# Minibinder design against a Death-on-curing family protein

The target is a Death-on-curing family protein from Secundilactobacillus.

Target sequence: MRYLTADELVAINSHLALKEGKQPGIAKAEQLNKIIAVPQANFYDHSLREMVANKTGFLLAAIISGKPFSTNNLQTAVIAVAALADLNDYELTFSTSQLADLAVELEHTDSEAIDYDRLFKLFDANLKMK

Starting binder sequence: QELTPEEQGELILRHTIRVFRRIEEEEEGGNSLLVRFIMENAEEMLRALRKRFPIPDEAYEEAMETFEEARRRMRRRR

Structure prediction before any mutation:
Amino acid sequence: MRYLTADELVAINSHLALKEGKQPGIAKAEQLNKIIAVPQANFYDHSLREMVANKTGFLLAAIISGKPFSTNNLQTAVIAVAALADLNDYELTFSTSQLADLAVELEHTDSEAIDYDRLFKLFDANLKMK
Amino acid sequence: QELTPEEQGELILRHTIRVFRRIEEEEEGGNSLLVRFIMENAEEMLRALRKRFPIPDEAYEEAMETFEEARRRMRRRR
Repeated sequence: MRYLTADELVAINSHLALKEGKQPGIAKAEQLNKIIAVPQANFYDHSLREMVANKTGFLLAAIISGKPFSTNNLQTAVIAVAALADLNDYELTFSTSQLADLAVELEHTDSEAIDYDRLFKLFDANLKMK
Repeated sequence: QELTPEEQGELILRHTIRVFRRIEEEEEGGNSLLVRFIMENAEEMLRALRKRFPIPDEAYEEAMETFEEARRRMRRRR
């Protein structure tokens, strides 16, 4: 599975912030490092589909909750998960409103309270091979 | 530890240059969503970055040159 790098996340965020006339920046470098340090664990011989669903779900929550950037964390997370799925030959099929509602929900959820099992199932249900 | 505006601009620029180099080296067709998102507005992004941060001319020119090389390679391999 191909993962996004810290460089790529910073580039996405900087594009979005600068396009909106905002000041980009890395606010929490430690959070950015945690987000990209997702281990390539092969616990149960998971299929590529399962790995993509779980990693895109995790990435969305990690950026929105961790807030590594000074601005545009929500928009960065949305672009990043779409890009991650596409790099692995998948497409996320959420409607714009579904993804926006989910992102708002995550933004208002304490990091310790995030229901990852529900999140992974939701991403699996909204993922198709290209 | 807070960065000065100059340090922040140079940090963002360094990350961006590494992305351009990876696109040049890794992507043969350049058709991924990631590559399109980064490359389609890269020139405007670099100019906006320079306007908002005190970036040395040499660093800006390196970033622009790296972008142009990546773009030319993508176009020649299509």

All structures and outcomes here come from computed predictions, not from measured binding.

## Step 1

The binder receives Arg22Asp, Ser32Glu, Ile38Phe and Ala48Phe. In the parent sequence, Arg22 forms a salt bridge with target Glu8, Ser32 grazes target Asp86 and Leu87, Ile38 packs against target Ala11 and Ile12, and Ala48 meets target Leu18.

The set is predicted to impair binding severely. No reliable pose emerges, but both new acids could be repelled by target carboxylates, and the rings may be too bulky.

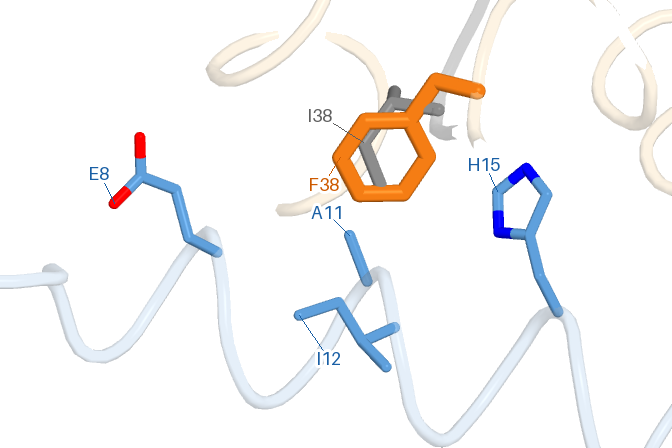
Ile38Phe beside target Glu8, Ala11, Ile12 and His15, with the old side chain gray, the new one orange and target residues blue. The close-ups each come from a single predicted structure, whose polar contacts are dashed; only those that persist from model to model count as bonds in the text.

## Step 2

Ile12Val, Val19Ile and Ile38Ser alter binder residues that touch, respectively, target Pro24, target Asp7 and Glu8, and target Ala11 and Ile12.

Together they are predicted to be very harmful. The binder's placement becomes uncertain; serine plausibly leaves a hydrophobic patch poorly covered.

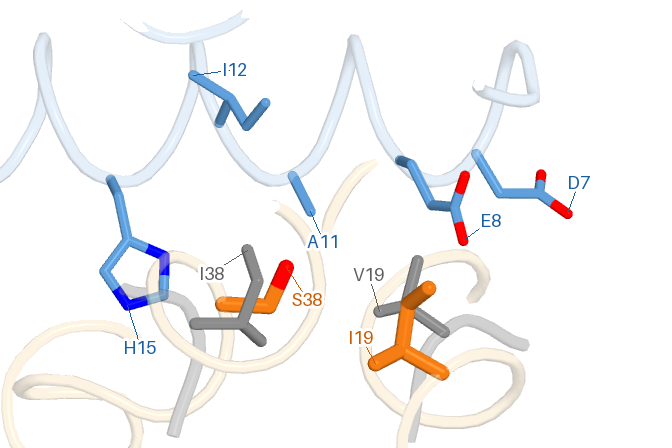
Val19Ile and Ile38Ser, overlaid on the parent's pose, near target Asp7, Glu8, Ala11 and Ile12.

## Step 3

The mutations are Gln8Ser, Ile12Met, Arg22Ala and Leu33Met. Binder Gln8 and Ile12 rest on target Gly25 and Pro24, while Arg22 pairs with target Glu8. Binder Leu33 covers target Ala82, Ala83 and Asp86.

Binding is predicted to be strongly impaired. Binder Met12 reaches more target residues, but Ser8 and Ala22 disengage and Met33 loses target Ala83. The extra reach apparently cannot offset these losses, including the salt bridge.

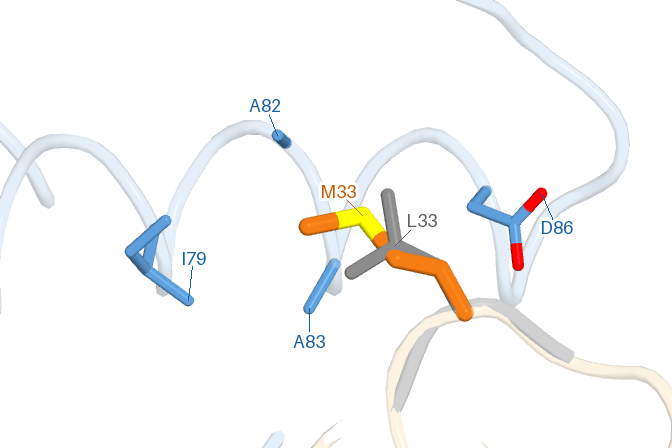
Leu33Met with target Ile79, Ala82, Ala83 and Asp86.

## Step 4

This step combines Val19His, Phe37Trp, Ile38Tyr and Met45His. Binder Val19 touches target Asp7 and Glu8; Phe37 lies against target Ile12, His15, Leu16 and Ile79; Ile38 covers target Ala11 and Ile12; and Met45 meets target His15 and Leu18.

The combination is predicted to be highly harmful. Binder His45 gains a hydrogen bond to target Ser14, but Trp37 loses target Leu16 and Ile79, Tyr38 loses target Ile12, and Leu33 leaves target Ala82 and Ala83. Larger rings may keep the helix from seating.

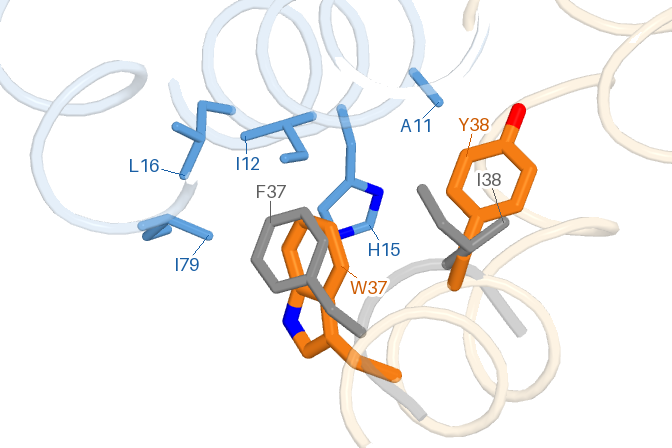
Phe37Trp and Ile38Tyr with target Ala11, Ile12, His15, Leu16 and Ile79.

## Step 5

Arg18Leu, Leu33Ile and Arg52Leu come next. Binder Arg18 makes a salt bridge with target Asp7, and Leu33 covers target Ala82, Ala83 and Asp86. Binder Arg52 lies along target Leu18, Gly21 and Lys22, hydrogen-bonding to the glycine's backbone.

These mutations are predicted to impair binding. Binder Ile33 keeps its partners, while Leu52 only brushes the target. Binder Leu18 still touches target Asp7 but cannot balance its charge, a likely cost.

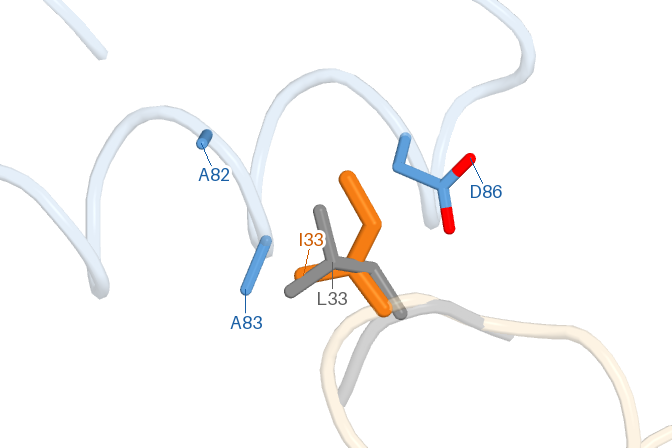
Leu33Ile against target Ala82, Ala83 and Asp86.

## Step 6

The binder takes Leu34Phe, Phe37Ile and Phe53Ile. Its Leu34 nests among target Leu4, Glu8, Ile12 and Leu87, its Phe37 among target Ile12, His15, Leu16 and Ile79, and its Phe53 against target Gln23 and Pro24.

The swaps are predicted to be very harmful, and yield no dependable complex. All remain hydrophobic, which suggests that shape matters here.

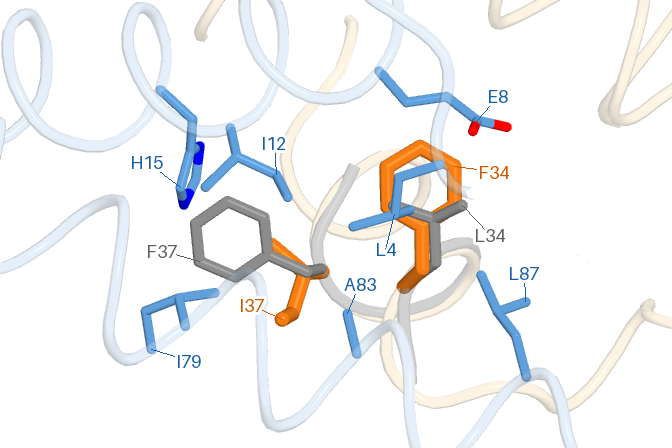
Leu34Phe and Phe37Ile among target Leu4, Ile12, His15, Ile79 and Leu87.

## Step 7

Arg22Tyr, Ser32Asn and Phe37Gln replace the binder's salt bridge to target Glu8, its light contact with target Asp86 and Leu87, and its ring beside target Ile12 and Ile79.

The change is predicted to impair binding greatly. The docking is unresolved, though losing both an ion pair and aromatic packing could account for the result.

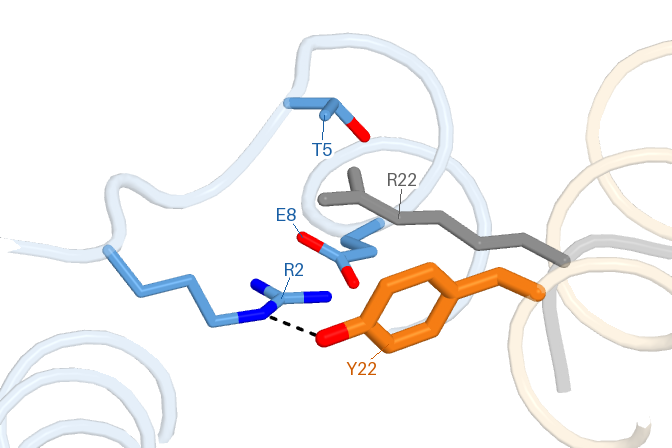
Arg22Tyr near target Arg2, Thr5 and Glu8.

## Step 8

Here the mutations are His15Phe, Leu33Ala, Leu34Phe and Ala42Gly. Binder His15 hydrogen-bonds to target Asp7 and packs on target Val10. Binder Leu33 and Leu34 cover the patch around target Ala83 and Leu87, while Ala42 has no lasting contact.

This group is predicted to be severely harmful, with no trustworthy pose. Phenylalanine cannot supply histidine's hydrogen bond, and the leucine replacements may underfill one site and crowd the next.

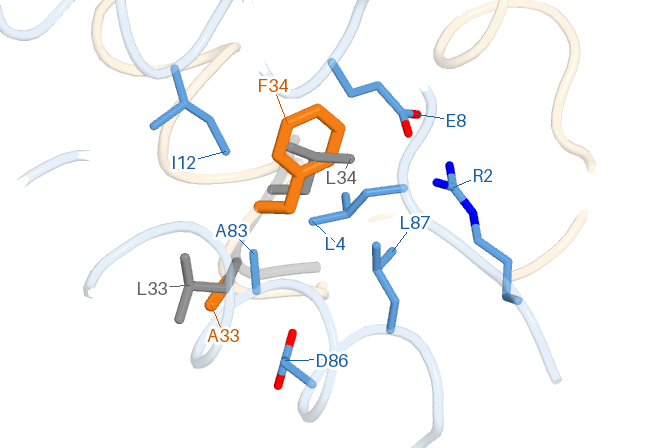
Leu34Phe and Leu33Ala with target Leu4, Ile12, Ala83, Asp86 and Leu87.

## Step 9

Val19Ala, Leu34Ile and Arg78Gln enter together. Binder Val19 touches target Asp7 and Glu8, Leu34 touches target Leu4, Glu8, Ile12 and Leu87, and Arg78 makes no stable contact.

The trio is predicted to improve binding, and the variant becomes the parent sequence. Binder Ala19 retains only target Asp7, and Ile34 trades target Leu87 for Ala83. Binder Ile12 gains target Val10, Ile38 gains target Glu8, and Asn41 now hydrogen-bonds to target His15. The helices may settle more snugly, although no single mutation can be credited.

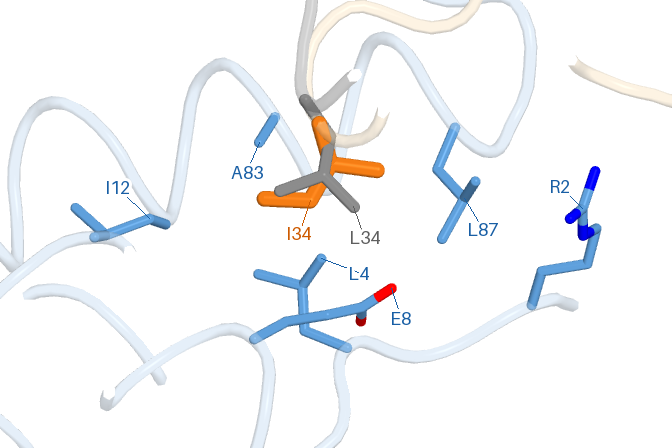
Leu34Ile among target Leu4, Glu8, Ile12, Ala83 and Leu87.

## Step 10

The new parent receives His15Leu, Glu26Lys, Phe37Glu and Arg52Ala. Binder His15 bonds to target Asp7, Glu26 pairs with target Arg2, Phe37 packs on target Ile12, His15 and Ile79, and Arg52 runs along target Leu18, Gly21 and Lys22.

Binding is predicted to be badly impaired, and no convincing arrangement appears. Binder Lys26 would face a like charge, and Glu37 would put an acid against hydrophobic side chains.

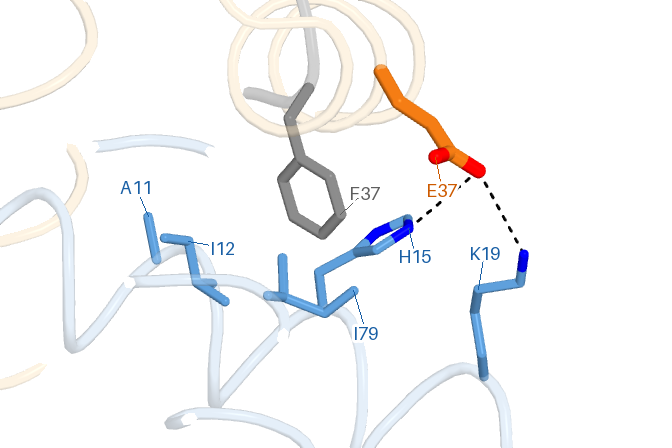
Phe37Glu near target Ile12, His15, Lys19 and Ile79.

## Step 11

This step introduces Ala19Asn, Glu44Leu and Ala48Tyr. The binder's two alanines touch target Asp7 and Leu18, respectively; its Glu44 has no regular partner.

The set is predicted to be very harmful. The complex is poorly defined, perhaps because both alanine sites have limited room.

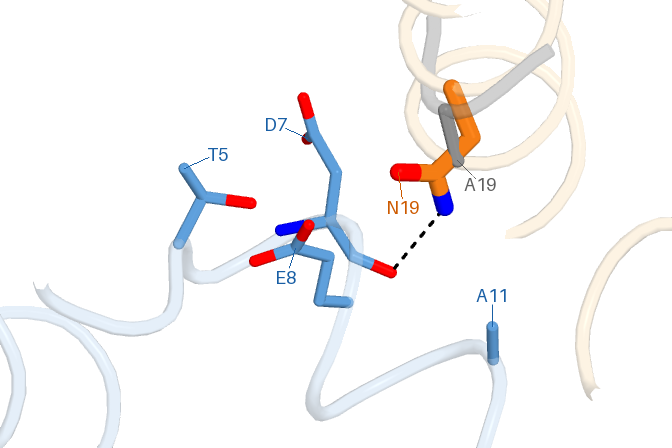
Ala19Asn beside target Thr5, Asp7, Glu8 and Ala11.

## Step 12

The mutations are Gln1His, Thr16Val, Ala48Gly and Arg52Ala. Binder Gln1 and Thr16 lack steady contacts. Binder Ala48 and Arg52 both touch target Leu18, and Arg52 also reaches target Gly21 and Lys22.

Together they are predicted to be helpful, and all carry forward into the new parent sequence. Binder His1 stays free, Val16 grazes target Ala11, Gly48 grazes target Leu18, and Ala52 forms a backbone hydrogen bond with target Gln23. Binder Ile12 adds target Ile26, and Met45 adds target Ala11.

Less bulk may allow a closer approach. Arg52Ala also appears in step 10, so the loss there probably comes from its companions.

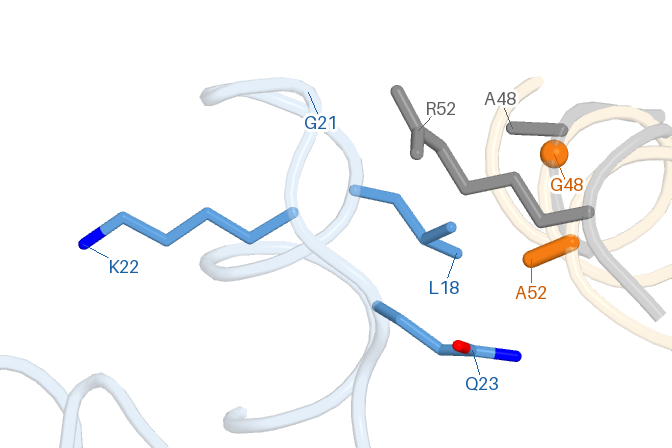
Arg52Ala and Ala48Gly with target Leu18, Gly21, Lys22 and Gln23.

## Step 13

Ile12Ser, Arg22Leu and Glu44Asp follow. Binder Ile12 packs on target Val10, Pro24 and Ile26. Binder Arg22 touches target Thr5 and pairs with target Glu8, while Glu44 skims target His15.

The variant is predicted to impair binding. Binder Ser12 and Leu22 make only glancing contacts, Asp44 disengages, and Asn41 loses its hydrogen bond to target His15. Lost hydrophobic packing and the missing salt bridge probably both contribute.

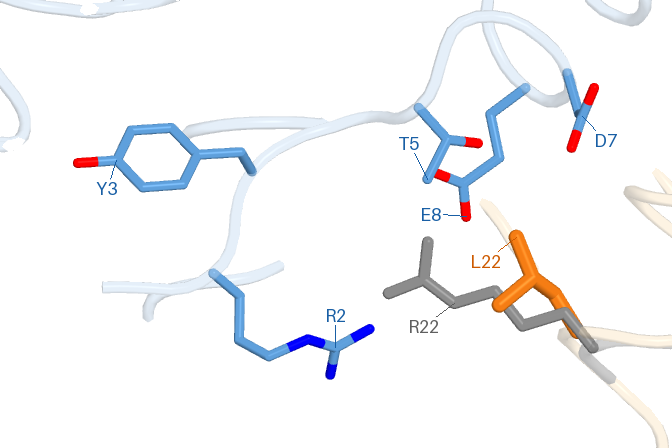
Arg22Leu near target Arg2, Thr5, Asp7 and Glu8.

## Step 14

The binder takes Ile12Asp, Val16Lys, Leu33Ile and Met45Ile. Its Ile12 meets target Val10, Pro24 and Ile26; Val16 brushes target Ala11; Leu33 covers target Ala82, Ala83 and Asp86; and Met45 spans target Ala11, Ser14 and His15.

This combination is predicted to be strongly harmful. No credible pose results, but placing new charges against nonpolar surface is a likely penalty.

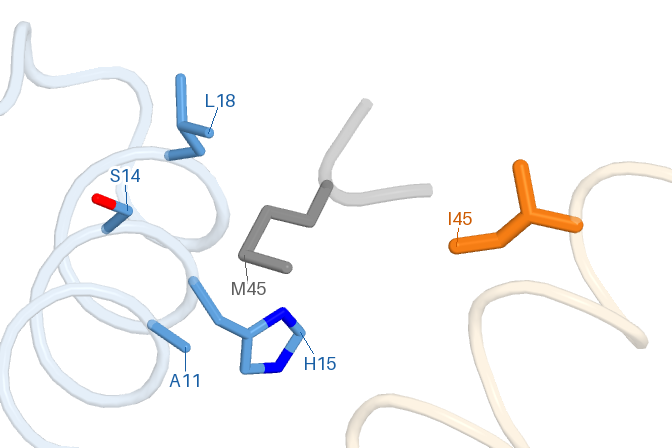
Met45Ile, overlaid on the parent's pose, with target Ala11, Ser14, His15 and Leu18.

## Step 15

Gln8Lys, Glu27Pro and Met45Leu are applied. Binder Gln8 packs on target Gly25 and Ile26 and hydrogen-bonds to the latter's backbone. Binder Glu27 has no persistent contact, and Met45 lies on target Ala11, Ser14 and His15.

The mutations are predicted to be harmless but bring no clear gain, so the parent sequence stays. Binder Leu45 preserves methionine's contacts, while Lys8 and Pro27 hold none. Binder Ile12 loses target Val10 and Ile26, but Arg22 gains a hydrogen bond to the backbone of target Tyr3, which may compensate.

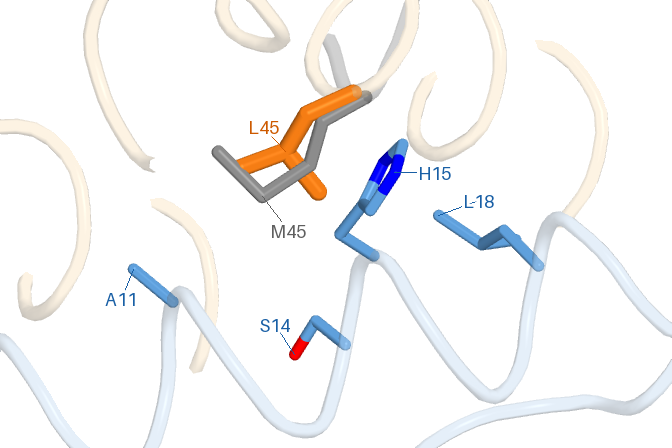
Met45Leu against target Ala11, Ser14, His15 and Leu18.

## Step 16

The mutations are Leu11Tyr, Glu44Gln and Gly48Pro. Binder Leu11 packs on target Ile26, while Glu44 and Gly48 lightly touch target His15 and Leu18, respectively.

They are predicted to impair binding sharply. Binder Tyr11 keeps target Ile26 and Pro48 packs on target Leu18, but Gln44 disengages, Ile12 loses target Ile26, and Leu33 loses target Ala82. These shifts hardly explain so large a drop; proline may distort the helix.

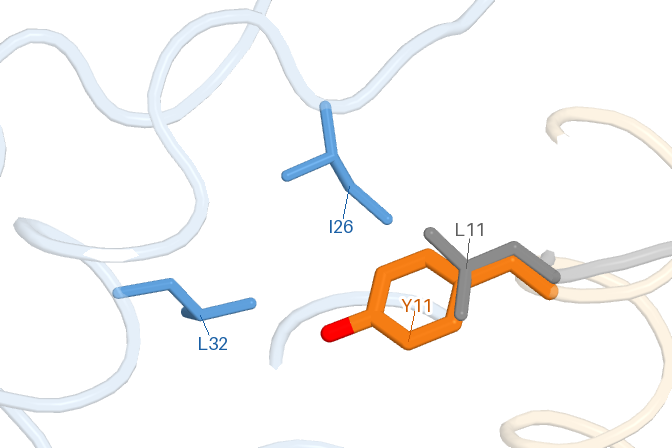
Leu11Tyr beside target Ile26 and Leu32.

## The resulting design

The best design comes from step 12 and carries Gln1His, Thr16Val, Val19Ala, Leu34Ile, Ala48Gly, Arg52Ala and Arg78Gln. It is predicted to bind far better than the start, through a confidently modelled interface.

Final binder sequence: HELTPEEQGELILRHVIRAFRRIEEEEEGGNSLIVRFIMENAEEMLRGLRKAFPIPDEAYEEAMETFEEARRRMRRRQ

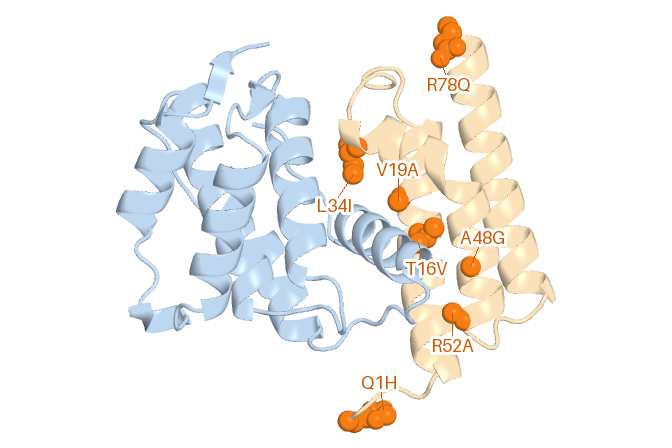
The final complex, with the target pale blue, the binder pale orange and side chains that differ from the start as orange spheres.

## What this target wants

Mutations always come in groups, so individual preferences are inferences. The predictions favor a closely fitted hydrophobic core: binder Leu33, Ile34, Phe37 and Ile38 over target Leu4, Ala11, Ile12, Ile79, Ala82 and Ala83. Binder Ile12 covers target Val10, Pro24 and Ile26, and position 45 accepts methionine or leucine.

Around that core, they favor complementary polar groups: binder His15 and Arg18 at target Asp7, Arg22 at target Glu8, Glu26 at target Arg2, and Asn41 at target His15. Small side chains suit binder positions 19, 48 and 52.

The predictions disfavor rings at binder positions 34, 38 and 48, polar or charged replacements at 12 and 37, and loss of the salt bridges.